Mutating a minibinder against a peptidoglycan-binding domain

A tryptophan, flanked by a tyrosine and a phenylalanine, gave this site an aromatic patch. The target was a peptidoglycan binding domain-containing protein from Sphingomonadales, and the binder was a 76-residue miniprotein that met it with two helices. All structures and binding effects here were computed, and only experiments could confirm them.

Target sequence: MGPGIATGFLQRSLNALNRNGRDFTEIAVDRQIGGKTLAALQTFLQRRRPDGETILLKAVEALQGARYIKLAEQRPANEAFLYGWLAHRIS

Starting binder: QSLREVMIRDAREMIRVLKEARRRLKALGDLDTARQVRRLIRKFRRYWGPKLGAPIEDEDDDDDDDDDDEEEEEEQ

The binder's first helix ran from the target's Y68, F81 and W85 toward its I33 and L38. The second passed the target's Q42, L57 and E61. Every mutation was in the binder, and each variant was built on the baseline, the best design so far.

1. Once the binder acquired M7->Q/E13->N/Y47->H, the complex was predicted to be far more stable. Q7 stayed against target Y68 and W85 but left F81, while N13 added target P3 to its contact with G2. H47 kept the tyrosine's hydrogen bond to target E61 and also reached L57, as did binder W48. No mutation could be credited alone, and all three entered the baseline.

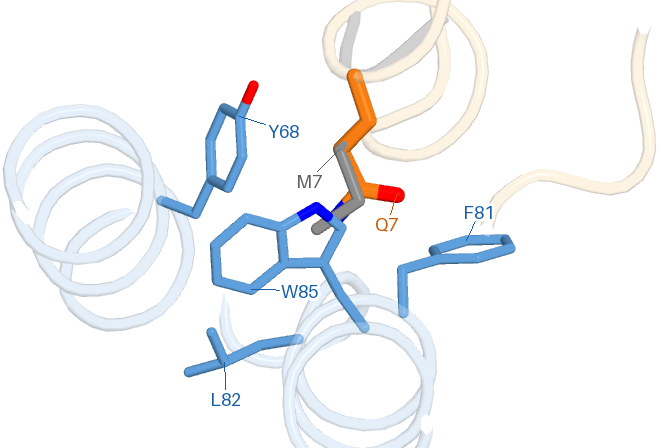
M7->Q beside target Y68, F81, L82 and W85, with the old side chain gray, the new one orange and target residues blue. Here and below, any dashes link polar atoms that lie close in one sampled model; the text goes by what most predictions agree on, which may be fewer bonds.

2. The S2->D/R39->Q pair compromised predicted affinity. Serine had rested on target F81, which aspartate hardly reached, and a carboxylate may have been an awkward neighbor for that ring. Position 39 only grazed target E53 either way, though glutamine removed a positive charge near this acid.

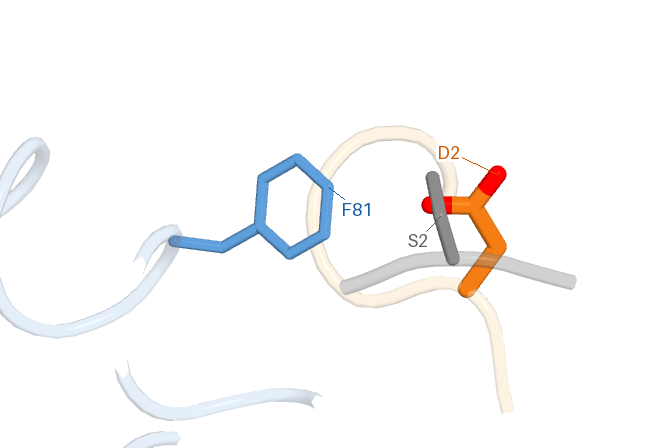
S2->D beside target F81.

3. R4->S/L25->S gave what was likely a poorer binder than the baseline. S4 still met target F81, but S25 all but lost the leucine's contact with target L38, and binder R24 left L38 too. A small polar side chain probably covered that hydrophobic spot less well.

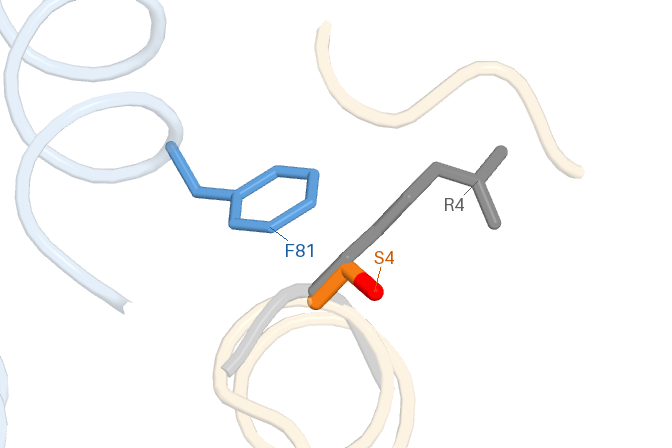
R4->S beside target F81.

4. Modelled binding moved downward after L3->Q/F44->Y/H47->G. Leucine had nestled among target Y68, L71, N78, F81 and L82, whereas glutamine kept only N78 and F81. Y44 exchanged target L56 for a hydrogen bond to Q64, and G47 gave up target L57 and E61. The new bond apparently could not offset these losses.

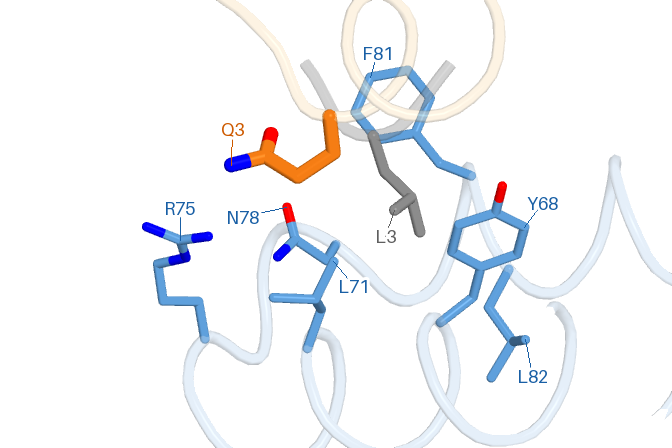
L3->Q among target Y68, L71, N78, F81 and L82.

5. The computed effect of V6->M/Q7->P/K51->V on binding was a large reduction. M6 gained packing against target Y68 and L71. P7 retained Y68 and W85, but proline, lacking an amide hydrogen, may have strained the helix. Valine could not reproduce K51's salt bridge to target E61 or its hydrogen bond to the W85 backbone.

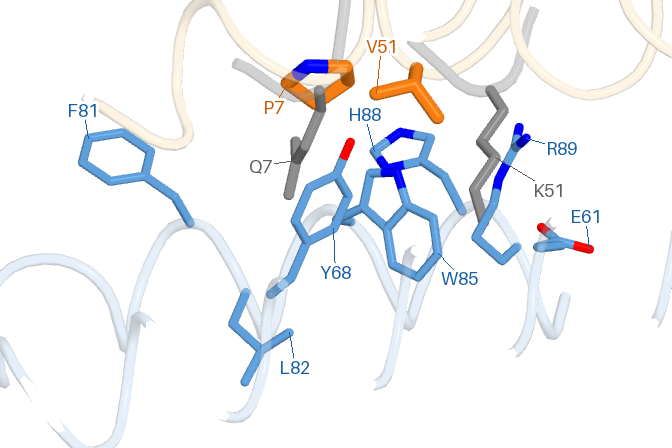
Q7->P and K51->V near target E61, Y68, W85 and H88.

6. With N13->L/V17->Y, the modelled complex became much less stable. L13 traded target G2 for M1, and Y17 added target T7 to P3 and I33. These local contacts did not explain the drop. Farther away, binder K51 lost its bonds to target E61 and W85, so the bulkier residues may have shifted the fit.

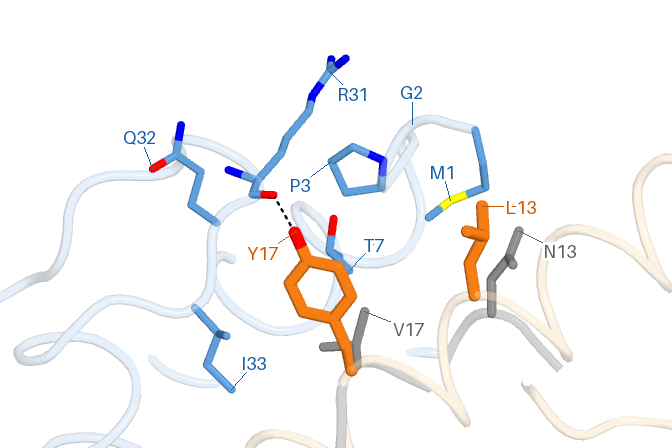
V17->Y and N13->L near target M1, G2, P3, T7 and I33.

7. The L3->M/L28->Q mutations weakened predicted affinity. Methionine kept all the leucine's neighbors and added target A72, while position 28 remained at the fringe of target L38. The contacts offered no clear cause, although methionine's flexibility or the polarity of Q28 could have carried a cost.

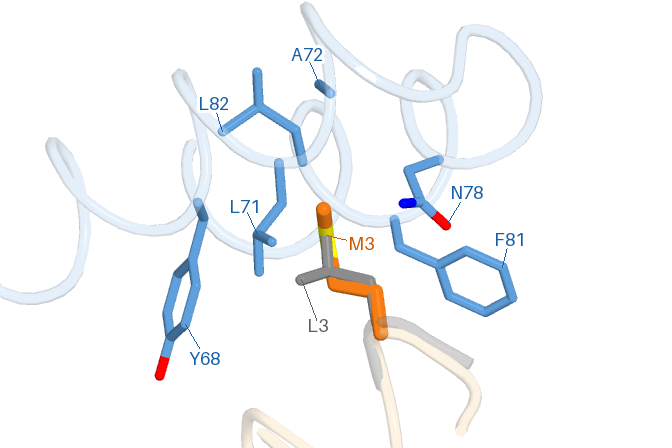
L3->M among target Y68, L71, A72, F81 and L82.

8. Q7->M/H47->Y, which restored two starting residues, probably made a weaker binder than the baseline. M7 regained target F81, and Y47 hydrogen-bonded to target E61 and R89. However, both position 47 and binder W48 left target L57, and K51 lost its salt bridge. Since N13 remained, it could not by itself account for the first variant's whole gain.

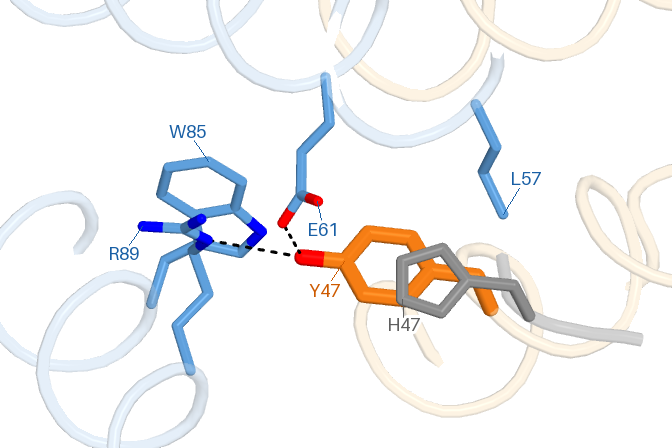
H47->Y near target L57, E61, W85 and R89.

9. Per the model, Q7->F/T33->Y sent binding sharply downward. F7 added target F81, and Y33 added a hydrogen bond to target Q46 while staying on Q42. Binder K51, meanwhile, lost its hold on target W85. A ring at position 7 might have seemed suited to the aromatic patch, but it may have crowded its neighbors.

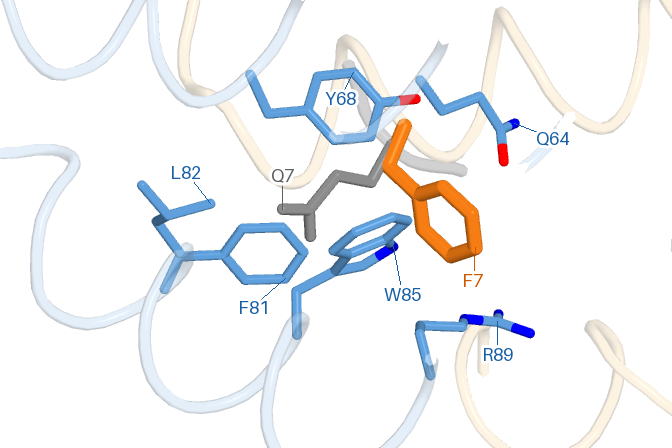
Q7->F near target Y68, F81 and W85.

10. For Q7->M/W48->Y, the predicted effect was a reduction in binding. M7 again reached target F81. Tryptophan had covered target L57 and V60 and hydrogen-bonded to E61, whereas tyrosine turned to Q64 and W85. Binder K51 also lost both its polar links. The larger ring perhaps bridged this mixed hydrophobic and acidic surface better.

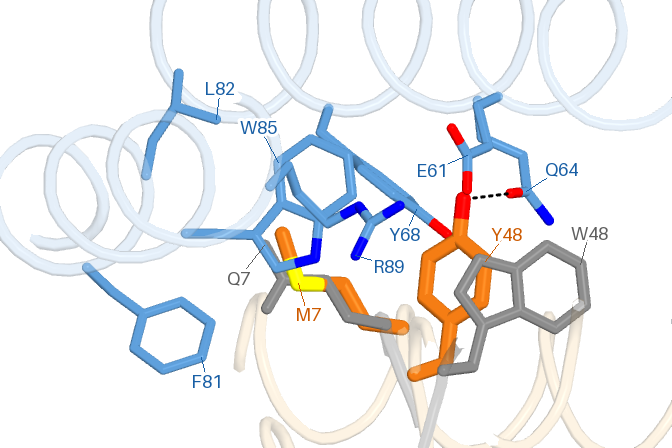
W48->Y and Q7->M near target E61, Q64, Y68, F81 and W85.

11. When the binder took on L25->F/A54->G, the complex was computed to be less stable. Phenylalanine kept target L38 and extended to Q42, although binder D30 lost its hydrogen bond to Q42. Position 54, in a loop, made no lasting target contact before or after, but glycine may have loosened the chain.

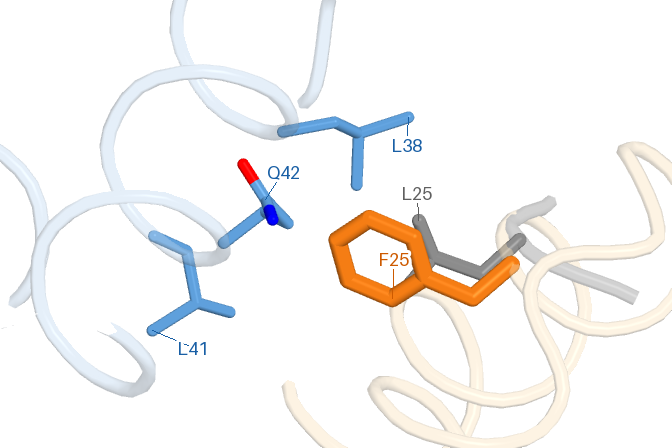
L25->F beside target L38, L41 and Q42.

12. The L3->D/R4->E/A11->S mutations severely compromised modelled affinity. Of the leucine's partners, D3 retained only target F81. E4 left that ring, and S11 lost a faint contact with target Q64. Putting two acids beside a largely hydrophobic pocket was the likeliest problem, since charged groups are costly to strip of water.

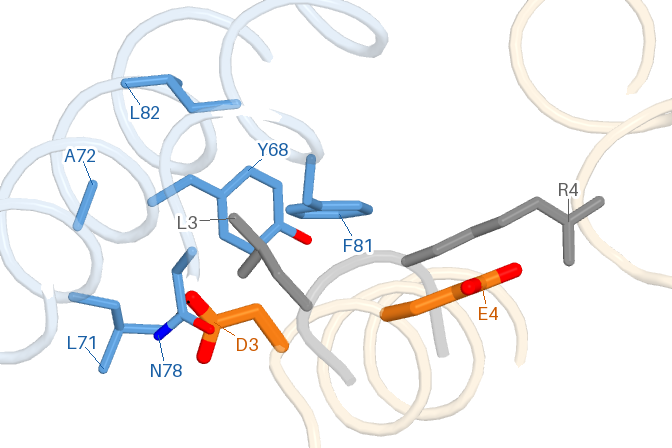
L3->D and R4->E near target Y68, L71, F81 and L82.

13. L25->F/P50->R yielded what was likely a better binder, and it became the baseline. As in variant 11, F25 spanned target L38 and Q42, so the different outcome pointed to the accompanying mutations. R50 had no lasting target contact, but replacing proline may have steadied the second helix next to K51, which now also lay against target E61. Neither mutation was tested alone.

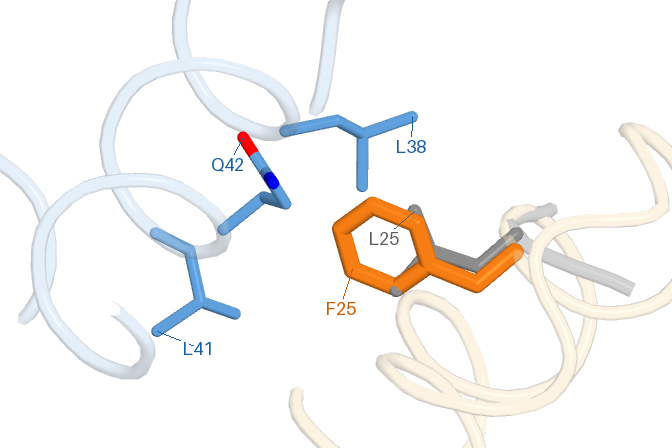
L25->F with target L38, L41 and Q42.

14. After R39->I/F44->V, predicted binding fell steeply. I39 made closer contact with target E53 but offered it no complementary charge. V44 kept target L57 and lost L56, and binder H47 came away from target E61. Valine was probably too short to replace the ring, and both new residues were beta-branched, which helices tend to disfavor.

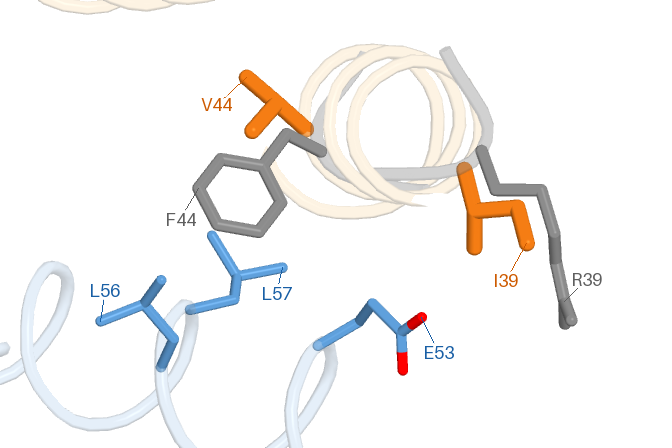
F44->V and R39->I near target E53, L56 and L57.

15. The effect of A11->V/L18->Q/F25->Y was a large drop in computed binding. Y25 added target L41 and new hydrogen bonding around L38 and Q42. V11 still only brushed target Q64, and Q18 lost a slight contact with target L10. Because positions 11 and 18 had so little target contact, the damage may have involved the binder's own packing.

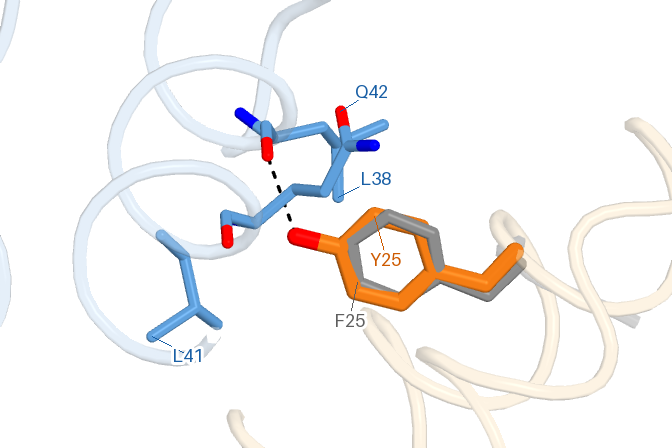
F25->Y beside target L38, L41 and Q42.

16. Given L3->A/R24->M/F44->I, the complex was expected to be far less stable. Alanine kept only target F81, presumably leaving the pocket mostly empty. M24 lay against target I33 and L38 but lost the arginine's hydrogen bond to the I33 backbone. I44 left target L56 and scarcely reached L57. Any of these losses could have contributed.

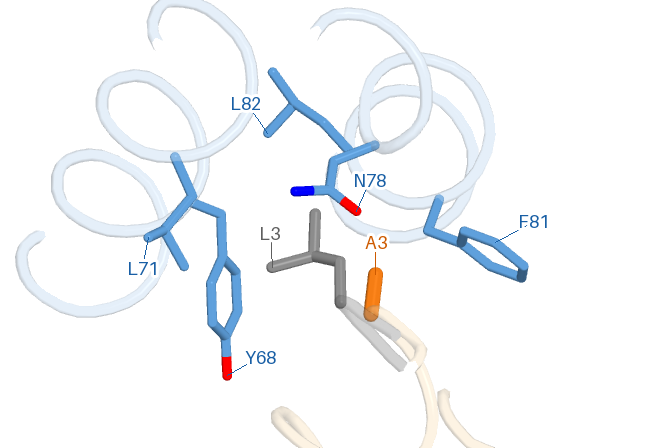
L3->A among target Y68, L71, N78, F81 and L82.

The best design was variant 13, which carried M7->Q/E13->N/L25->F/Y47->H/P50->R. It was predicted to bind far better than the starting binder, with a confidently modelled interface.

Final binder: QSLREVQIRDARNMIRVLKEARRRFKALGDLDTARQVRRLIRKFRRHWGRKLGAPIEDEDDDDDDDDDDEEEEEEQ

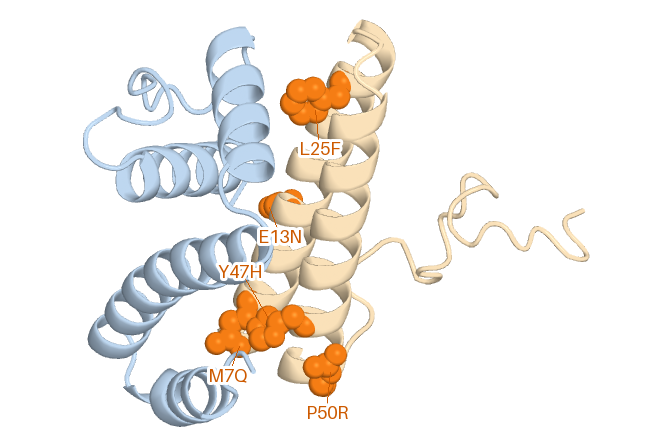
The final complex, with the target pale blue, the binder pale orange and the side chains that differ from the start as orange spheres.

So what did this target want? Mutations always came in groups, so each preference was an inference. On the binder's first helix, the predictions favored leucine at 3, filling the pocket of target Y68, L71, F81 and L82, and glutamine at 7, against target Y68 and W85. They favored compact residues at 13 and 17 near target P3, arginine at 24 for the target's I33 backbone, and a sizable hydrophobe at 25 over target L38. Binder D10, never mutated, paired with target R67 and Y68.

On the second helix, they favored phenylalanine at 44 over target L56 and L57, with H47, W48 and K51 combining packing with polar bonds to target E61. Arginine at 50 fared better than proline, at least alongside F25.

The predictions argued against acids near target F81, small or polar residues at binder position 3, proline or phenylalanine at 7, and beta-branched replacements at 44. Extra contacts often failed to pay off, especially when the binder's grip around target L57, E61 and W85 loosened.